# Designing a nanobody against a halobacterial tRNA deaminase

The target is tRNA(adenine(34)) deaminase from Halobacteria, an enzyme that converts adenosine to inosine in tRNA anticodons.

Target sequence: MGSRFLPRAVTDETRSGSDDGTDQETHLRRALDLAREAAANGNTPFGSLLVRDGEVIAESENTTRTEEDITAHPELKLARWAARELDDGDAAATTMYTSTEPCPMCAGAIAISGLGRVVYSVDGETASELAPGDDSTLTSDLLERVGEIEVVGPELEAEGKAVHRENWNDEES

The site spans three stretches of helix and loop on the target: Ala82 to Ala92, Ile110 to Gly116, and Arg145 to Ile149. The binder is a 115-residue nanobody, numbered sequentially rather than by an antibody scheme.

Starting design: QVQLVESGGALVQPGGSLRLSCAASGFTSPILNARWYRQAPGKEREWVAGMRVILGSISYEDSVKGRFTISRDDARNTVYLQMNSLKPEDTAVYYCNVQSSGNYWGQGTQVTVSS

Modelled complex:
Amino acid sequence: MGSRFLPRAVTDETRSGSDDGTDQETHLRRALDLAREAAANGNTPFGSLLVRDGEVIAESENTTRTEEDITAHPELKLARWAARELDDGDAAATTMYTSTEPCPMCAGAIAISGLGRVVYSVDGETASELAPGDDSTLTSDLLERVGEIEVVGPELEAEGKAVHRENWNDEES
Amino acid sequence: QVQLVESGGALVQPGGSLRLSCAASGFTSPILNARWYRQAPGKEREWVAGMRVILGSISYEDSVKGRFTISRDDARNTVYLQMNSLKPEDTAVYYCNVQSSGNYWGQGTQVTVSS
């Protein structure tokens, strides 16, 4: 059972050239697309990817509901992948782009993995307000306290909020 | 309050050895990752060696494998880089980077290997 339950390595030459500002927005939009795919598959709307030297090296989406695994967050799966597949130098040079600020579980895994940078679209407080459930975790404090990773966000906030609204409003109808 | 102080940089002949030290003080949280970087004139800073403490892993950039050794003294809260068989291309300012409750950098120590 394939790529949707495990991070997918991306090694193809489908990407050529890069633009710093365009590359960040492109990668973050890819995270949002993965979040939409997770929701379409019956999971919660979260997606993430790893980028090194302008190249996407792994992608993941939430599979907590379909795997019946409360830990199957895209950030956690990617942090585990990075710990296994990257040495320290490669991990330090890798950025995670993610649709929503990592929760406390994922923040710890990210810090332990040695990943160097996180860029997110929607902060945890905003995501909690958009979701009818009880997610009150203050994840930005934990990343800075547990794993001093360079953290950038919110970015593309309107687009990220739209992904959450599409998912959670359907559940409230 | 948190400080990283590198020392041990010097002028050495090719084939020589140096031991760099990175003394850490003021930390209230465990060190998660410790790394050495270097920057030669006109070049970008590059990763040299790293220790991921929780994972228990140590890794090196290819050109220094077998010659450089990163280590840590828990009692003194100090990270070391033992550099053997030094080459002129190892000439650079060496920086210590420590990740704990924050991401900290030292000011650097100059290593010069002259042929």

Every structure and outcome here is a computed prediction, and none is measured in the laboratory. Each design is built on the running best and compared with it.

## Across the three binding loops

What happens with L55M/G102D, in CDR2 and CDR3? Predicted affinity falls. The binder's Leu55 lies against the target's Ala83 and Ile112, while its Gly102 grazes the target's Glu148. The variant has no reliable pose. A more flexible methionine or an acid beside an acid could be responsible.

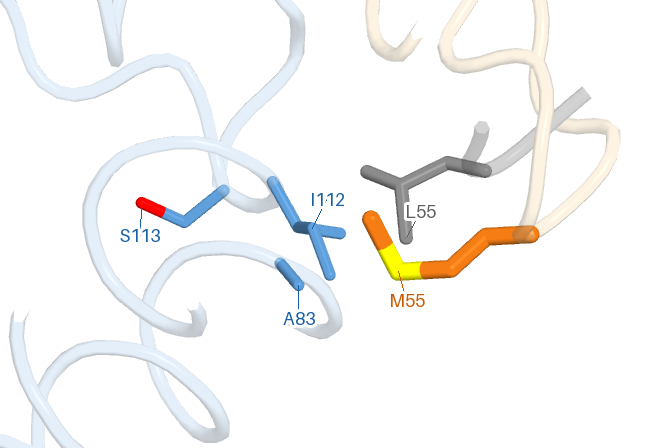
L55M near the target's Ala83, Ile112 and Ser113, with the old side chain gray, the new one orange and target residues blue. These views use one predicted model apiece and draw its polar contacts as dashes; the text goes by what most predictions agree on, which may be fewer bonds.

How does N33I/R52K, in CDR1 and CDR2, fare? Predicted affinity drops here too. The binder's Asn33 hydrogen-bonds to the backbone of target Ala111, and its Arg52 to those of Leu86 and Ser113. Isoleucine's side chain cannot donate such bonds, and lysine may not span two sites, but no dependable pose emerges to check this.

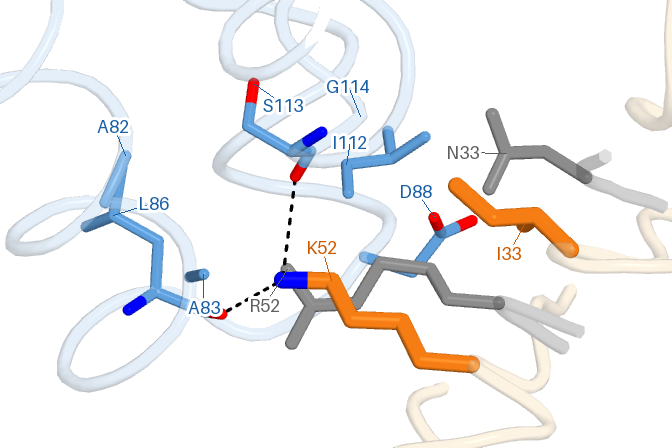
N33I/R52K near the target's Leu86, Asp88 and Ser113.

And S59N/N97R, in CDR2 and CDR3? Predicted affinity rises, and both edits are carried forward. The binder's Asn59 keeps serine's contact with target Asp87 and its bond to the Asp88 backbone, and also rests against Asp88. The binder's Arg52 gains a salt bridge to that aspartate. Position 97 makes no steady contact before or after, so the credit cannot be divided.

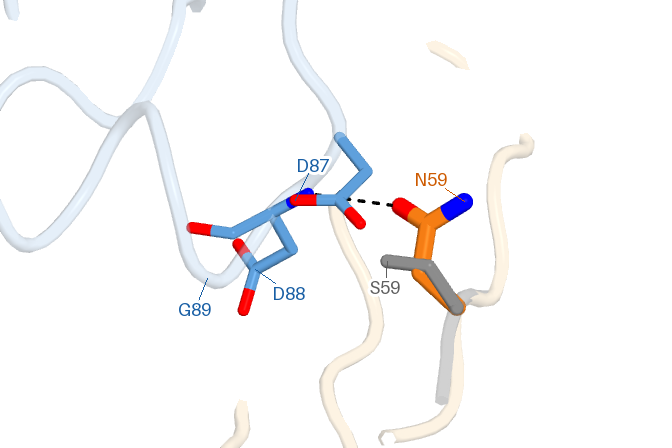
S59N beside the target's Asp87, Asp88 and Gly89.

What does N33I/Q99R do to CDR1 and CDR3? It raises predicted affinity and becomes the running best. The binder's Ile33 gives up asparagine's hydrogen bond and only brushes the target. Its Gln99 bonds to the target's Ala111 backbone and touches Gly147; the longer Arg99 bonds to the backbones of both Ala111 and Leu115 and lies against Gly114, Glu148 and Ile149. That reach plausibly explains the gain, though neither edit is tested alone.

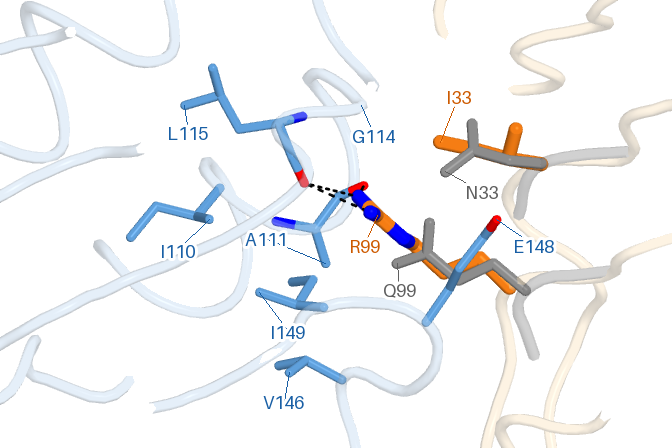
N33I/Q99R with the target's Ala111, Leu115, Glu148 and Ile149.

## Around the target's Ile112 and Asp88

What comes of L55F in CDR2? Predicted affinity falls sharply, and the complex cannot be modelled with confidence. Phenylalanine is hydrophobic like leucine, so the patch formed by the target's Ala83 and Ile112 seems to select for shape as well, favoring a branched chain over a broad ring.

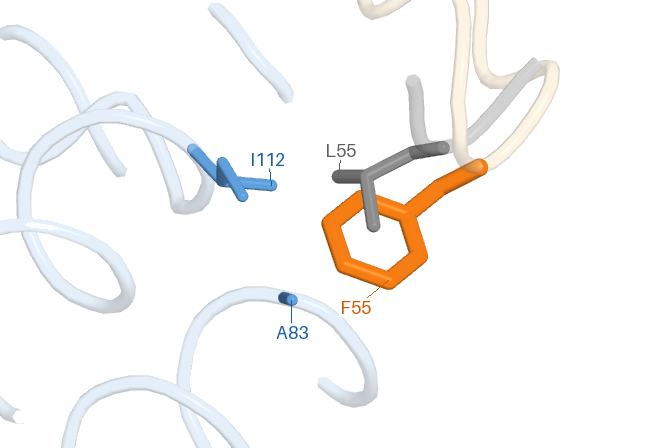
L55F beside the target's Ala83 and Ile112.

How about L32I/I33Y, two neighbors in CDR1? The result is a large fall in predicted affinity. In the running best, both binder residues skim the target around Ala111; the variant finds no convincing pose. Those light contacts explain little, though tyrosine's bulk or isoleucine's branch near the backbone may disturb the fit.

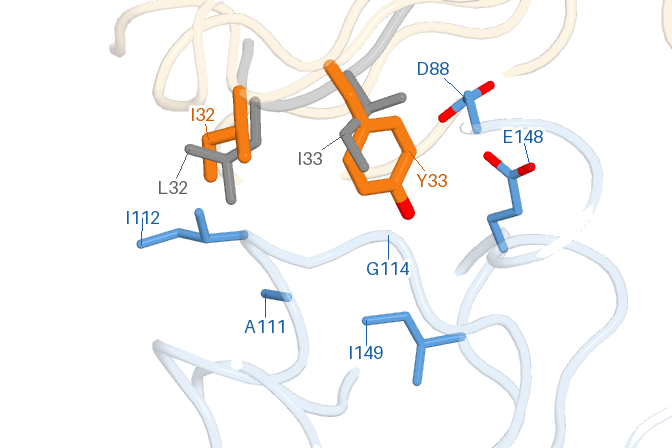
L32I/I33Y near the target's Asp88, Ala111 and Ile112.

What follows from R35A, also in CDR1? Predicted affinity drops steeply. The binder's Arg35 forms salt bridges with the target's Asp88 and Glu148 and bonds to the Gly114 backbone, whereas alanine hardly reaches Asp88. The binder's Arg52 and Asn59 also lose their bonds to Asp88, and new contacts from Ile33 and Trp47 do not compensate. Arg35 appears to hold a wider network together.

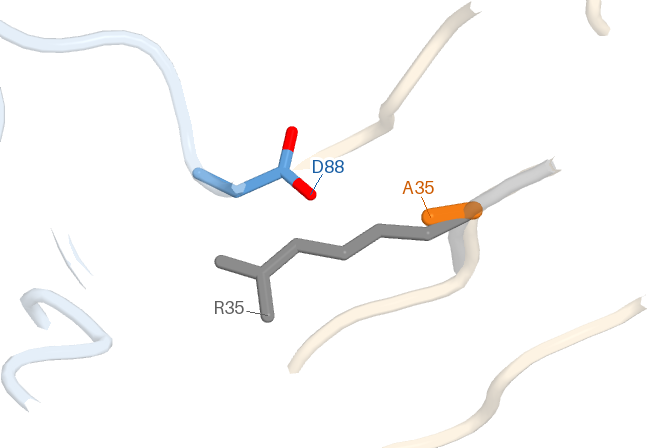
R35A and the target's Asp88, with the old binder laid onto the new pose.

## CDR3 and CDR2 at the acidic patches

What if R97N restores the original residue in CDR3? Predicted affinity falls. The binder's Arg97 by now rests on the target's Glu148, which asparagine scarcely touches. Its Tyr37 and Asn103 gain hydrogen bonds, while Arg35 loses contact with target Ala92. A long, positive side chain near Glu148 seems to be worth more than the added bonds.

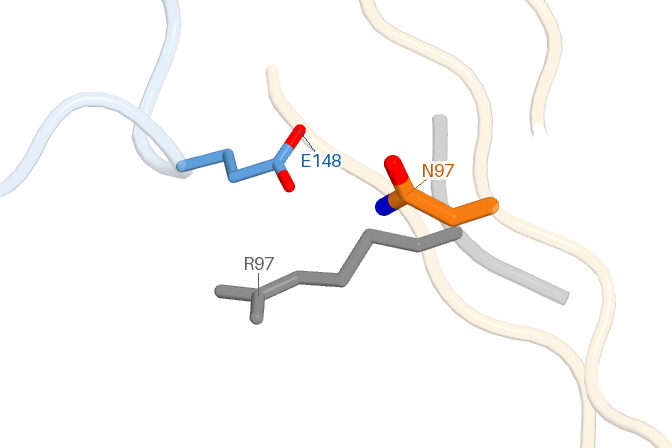
R97N beside the target's Glu148.

Where does L55H/G102D lead, in CDR2 and CDR3? Predicted affinity falls a long way, with no trustworthy pose. Histidine brings a polar ring to the target's Ala83 and Ile112, and aspartate again brings negative charge toward its Glu148. Either could hurt, and G102D is never tested by itself.

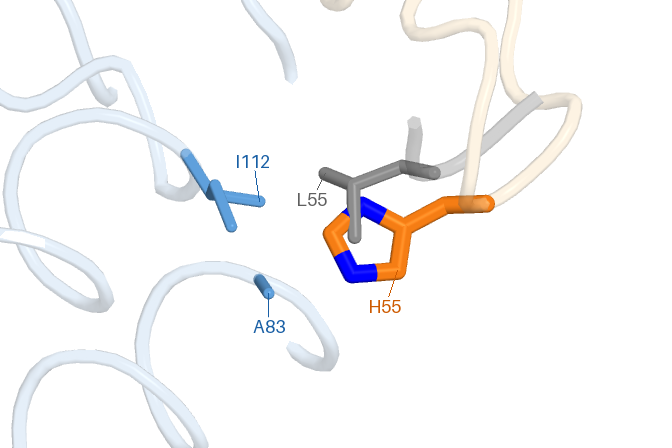
L55H next to the target's Ala83 and Ile112.

What is the effect of R52Y/S101R, in the same two loops? There is a steep drop in predicted affinity, and the pose becomes uncertain. Tyrosine cannot reproduce the salt bridge from the binder's Arg52 to target Asp88. Its Ser101 only grazes the target's Glu144 and Arg145, where an arginine might meet either attraction or repulsion.

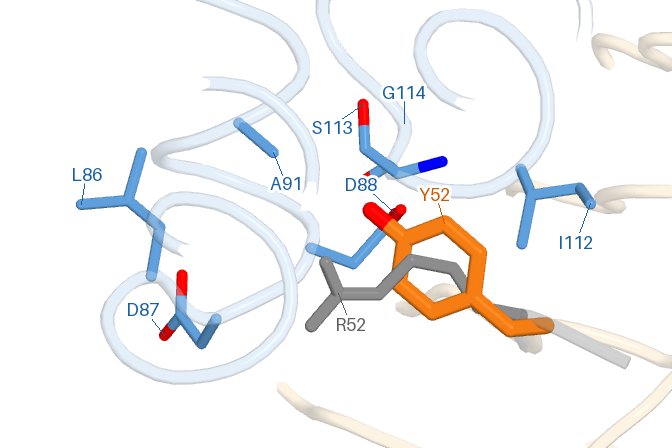
R52Y laid onto the earlier pose, near the target's Leu86, Asp88 and Ser113.

How does CDR3 respond to R97N/R99L? Predicted affinity falls heavily, and no reliable pose remains. The binder loses two positive charges near the target's Glu148, and leucine cannot supply Arg99's bonds to the Ala111 and Leu115 backbones. R97N alone costs less on this same running best, which suggests that Leu99 adds to the loss.

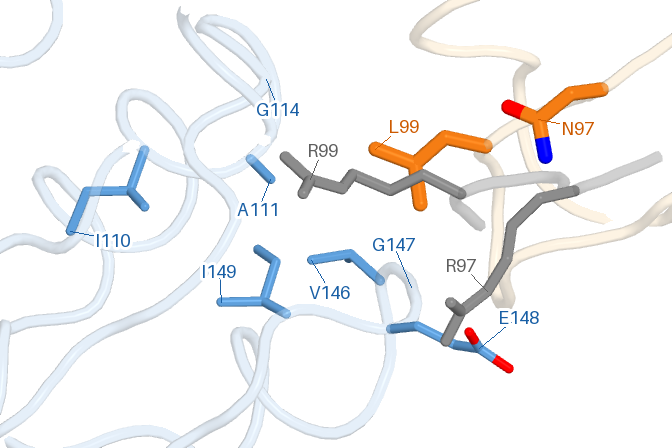
R97N/R99L among the target's Ala111, Gly114 and Glu148.

What about N103S, further along CDR3? Predicted affinity rises sharply, making this the running best. The binder's Asn103 lies against the target's Gly147, while serine makes only glancing contact. The gains appear nearby: the binder's Arg99 forms a salt bridge with target Glu148, and its Gly102 bonds backbone to backbone with Val146. The smaller side chain probably lets the loop settle more closely.

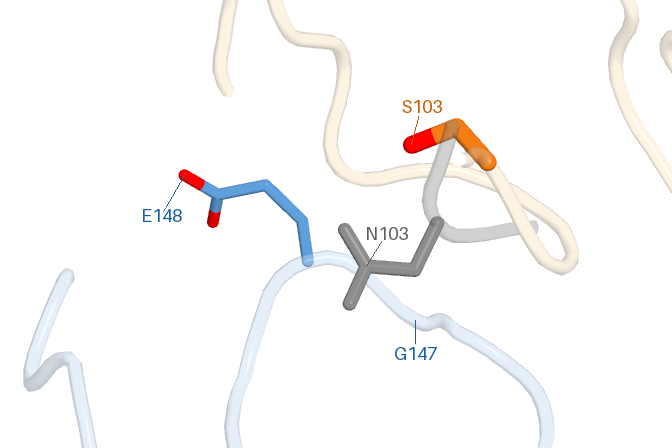
N103S beside the target's Gly147 and Glu148.

What does R97N do with Ser103 in place? Predicted affinity falls, this time by a wide margin. Asparagine again hardly reaches the target's Glu148. The binder's Arg99 also loses packing against target Ala111 and Val146, and its Arg52 loses the Asp88 salt bridge. Arg97 may therefore help seat the whole binder.

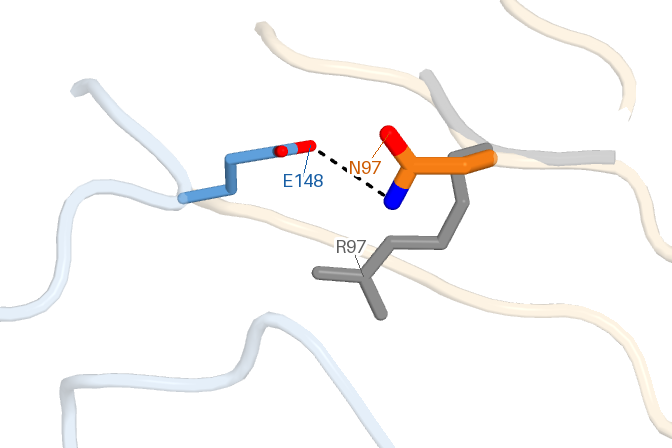
R97N and the target's Glu148, with the old binder laid onto the new pose.

## Near the target's Asp88 and Val146

How does G50S/S101Y, in CDR2 and CDR3, turn out? It lowers predicted affinity greatly and leaves no credible pose. The binder's Gly50 just touches the target's Asp88, and its Ser101 skims Arg145 and Val146. Both edits add bulk, so crowding is possible, but such slight contacts cannot identify the cause.

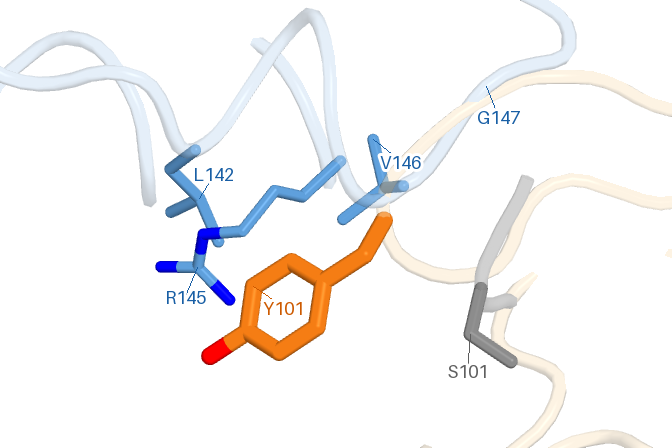
S101Y laid onto the earlier pose, near the target's Arg145 and Val146.

What happens with N59R in CDR2? Predicted affinity plunges, and the binder has no well-defined placement. Its Asn59 fits against the target's Asp87 and Asp88 and bonds to the latter's backbone. Serine makes that bond too, so a short polar side chain seems to matter more here than complementary charge.

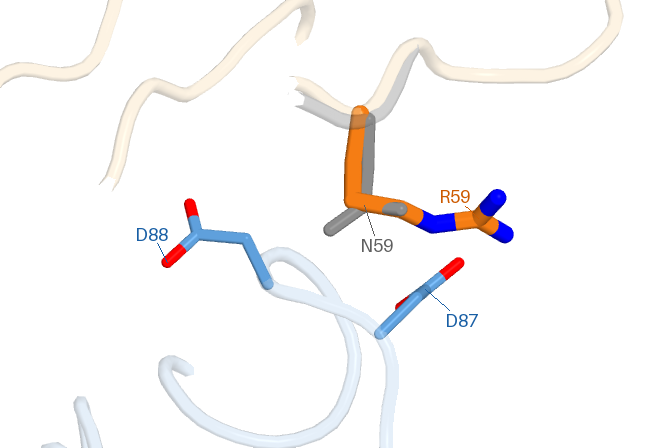
N59R laid onto the earlier pose, beside the target's Asp87 and Asp88.

And R52M, in the same loop? Predicted affinity falls sharply, without a dependable pose. Methionine is long, but lacks the charged, hydrogen-donating tip that links the binder's Arg52 to the target's Asp88 and to the Leu86 and Ser113 backbones. This single edit suggests that the tip is essential, consistent with the lysine and tyrosine designs.

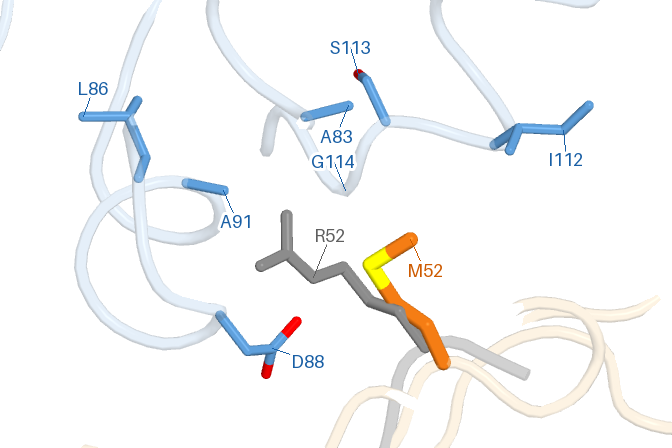
R52M laid onto the earlier pose, among the target's Leu86, Asp88 and Ser113.

What if N59S/R99Q returns two positions to their starting residues? The fall in predicted affinity is large. The binder's Ser59 keeps its backbone bond but stops packing on target Asp88. Its Gln99 still makes hydrogen bonds, yet loses the Leu115 bond and the Glu148 salt bridge, which Arg97 takes up. The binder's Ser100 and Gly102 both lose their backbone bonds to target Val146, suggesting a less well seated CDR3, though either edit may contribute.

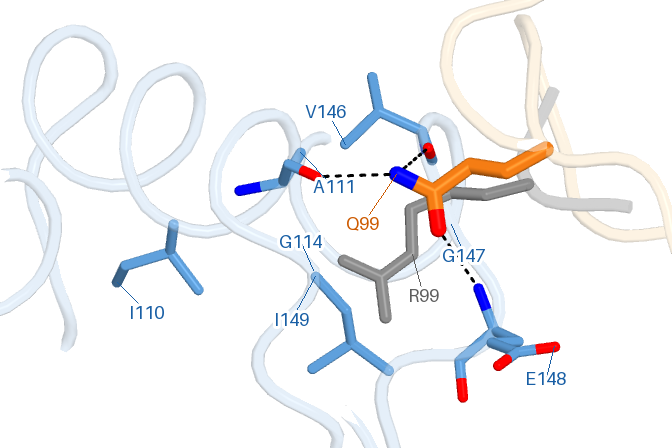
R99Q among the target's Ala111, Val146 and Glu148.

## The whole interface

The best design overall carries N33I/S59N/N97R/Q99R/N103S. Its predicted affinity is far above that of the start, and its interface is modelled with confidence.

Final design: QVQLVESGGALVQPGGSLRLSCAASGFTSPILIARWYRQAPGKEREWVAGMRVILGSINYEDSVKGRFTISRDDARNTVYLQMNSLKPEDTAVYYCRVRSSGSYWGQGTQVTVSS

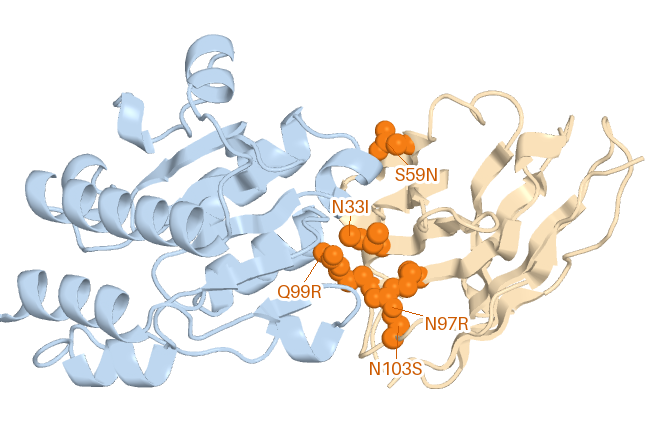
The final complex, with the target pale blue, the binder pale orange and the side chains that differ from the start as orange spheres.

The predictions favor a binder that meets the target's Asp88 and Glu148 with arginines. The binder's Arg35 bridges both acids, Arg52 pairs with Asp88, Arg99 pairs with Glu148, and Arg97 supports that side. The first three also bond to the target's backbone, so geometry appears to count alongside charge.

Around this core, the predictions favor binder Leu55 on the target's Ala83 and Ile112, and a short polar residue such as Asn59 at its Asp87 and Asp88. The binder's Ile54 and framework Trp47 add contacts but remain untested. A small Ser103 seems to let CDR3 pair its backbone with the target's Arg145 and Val146.

The predictions argue against replacing any of the four arginines, placing a ring at binder position 55, or putting arginine at 59. Tyrosine at 33, added bulk at 50 or 101, and aspartate at 102 also warrant caution, although each appears only alongside another edit.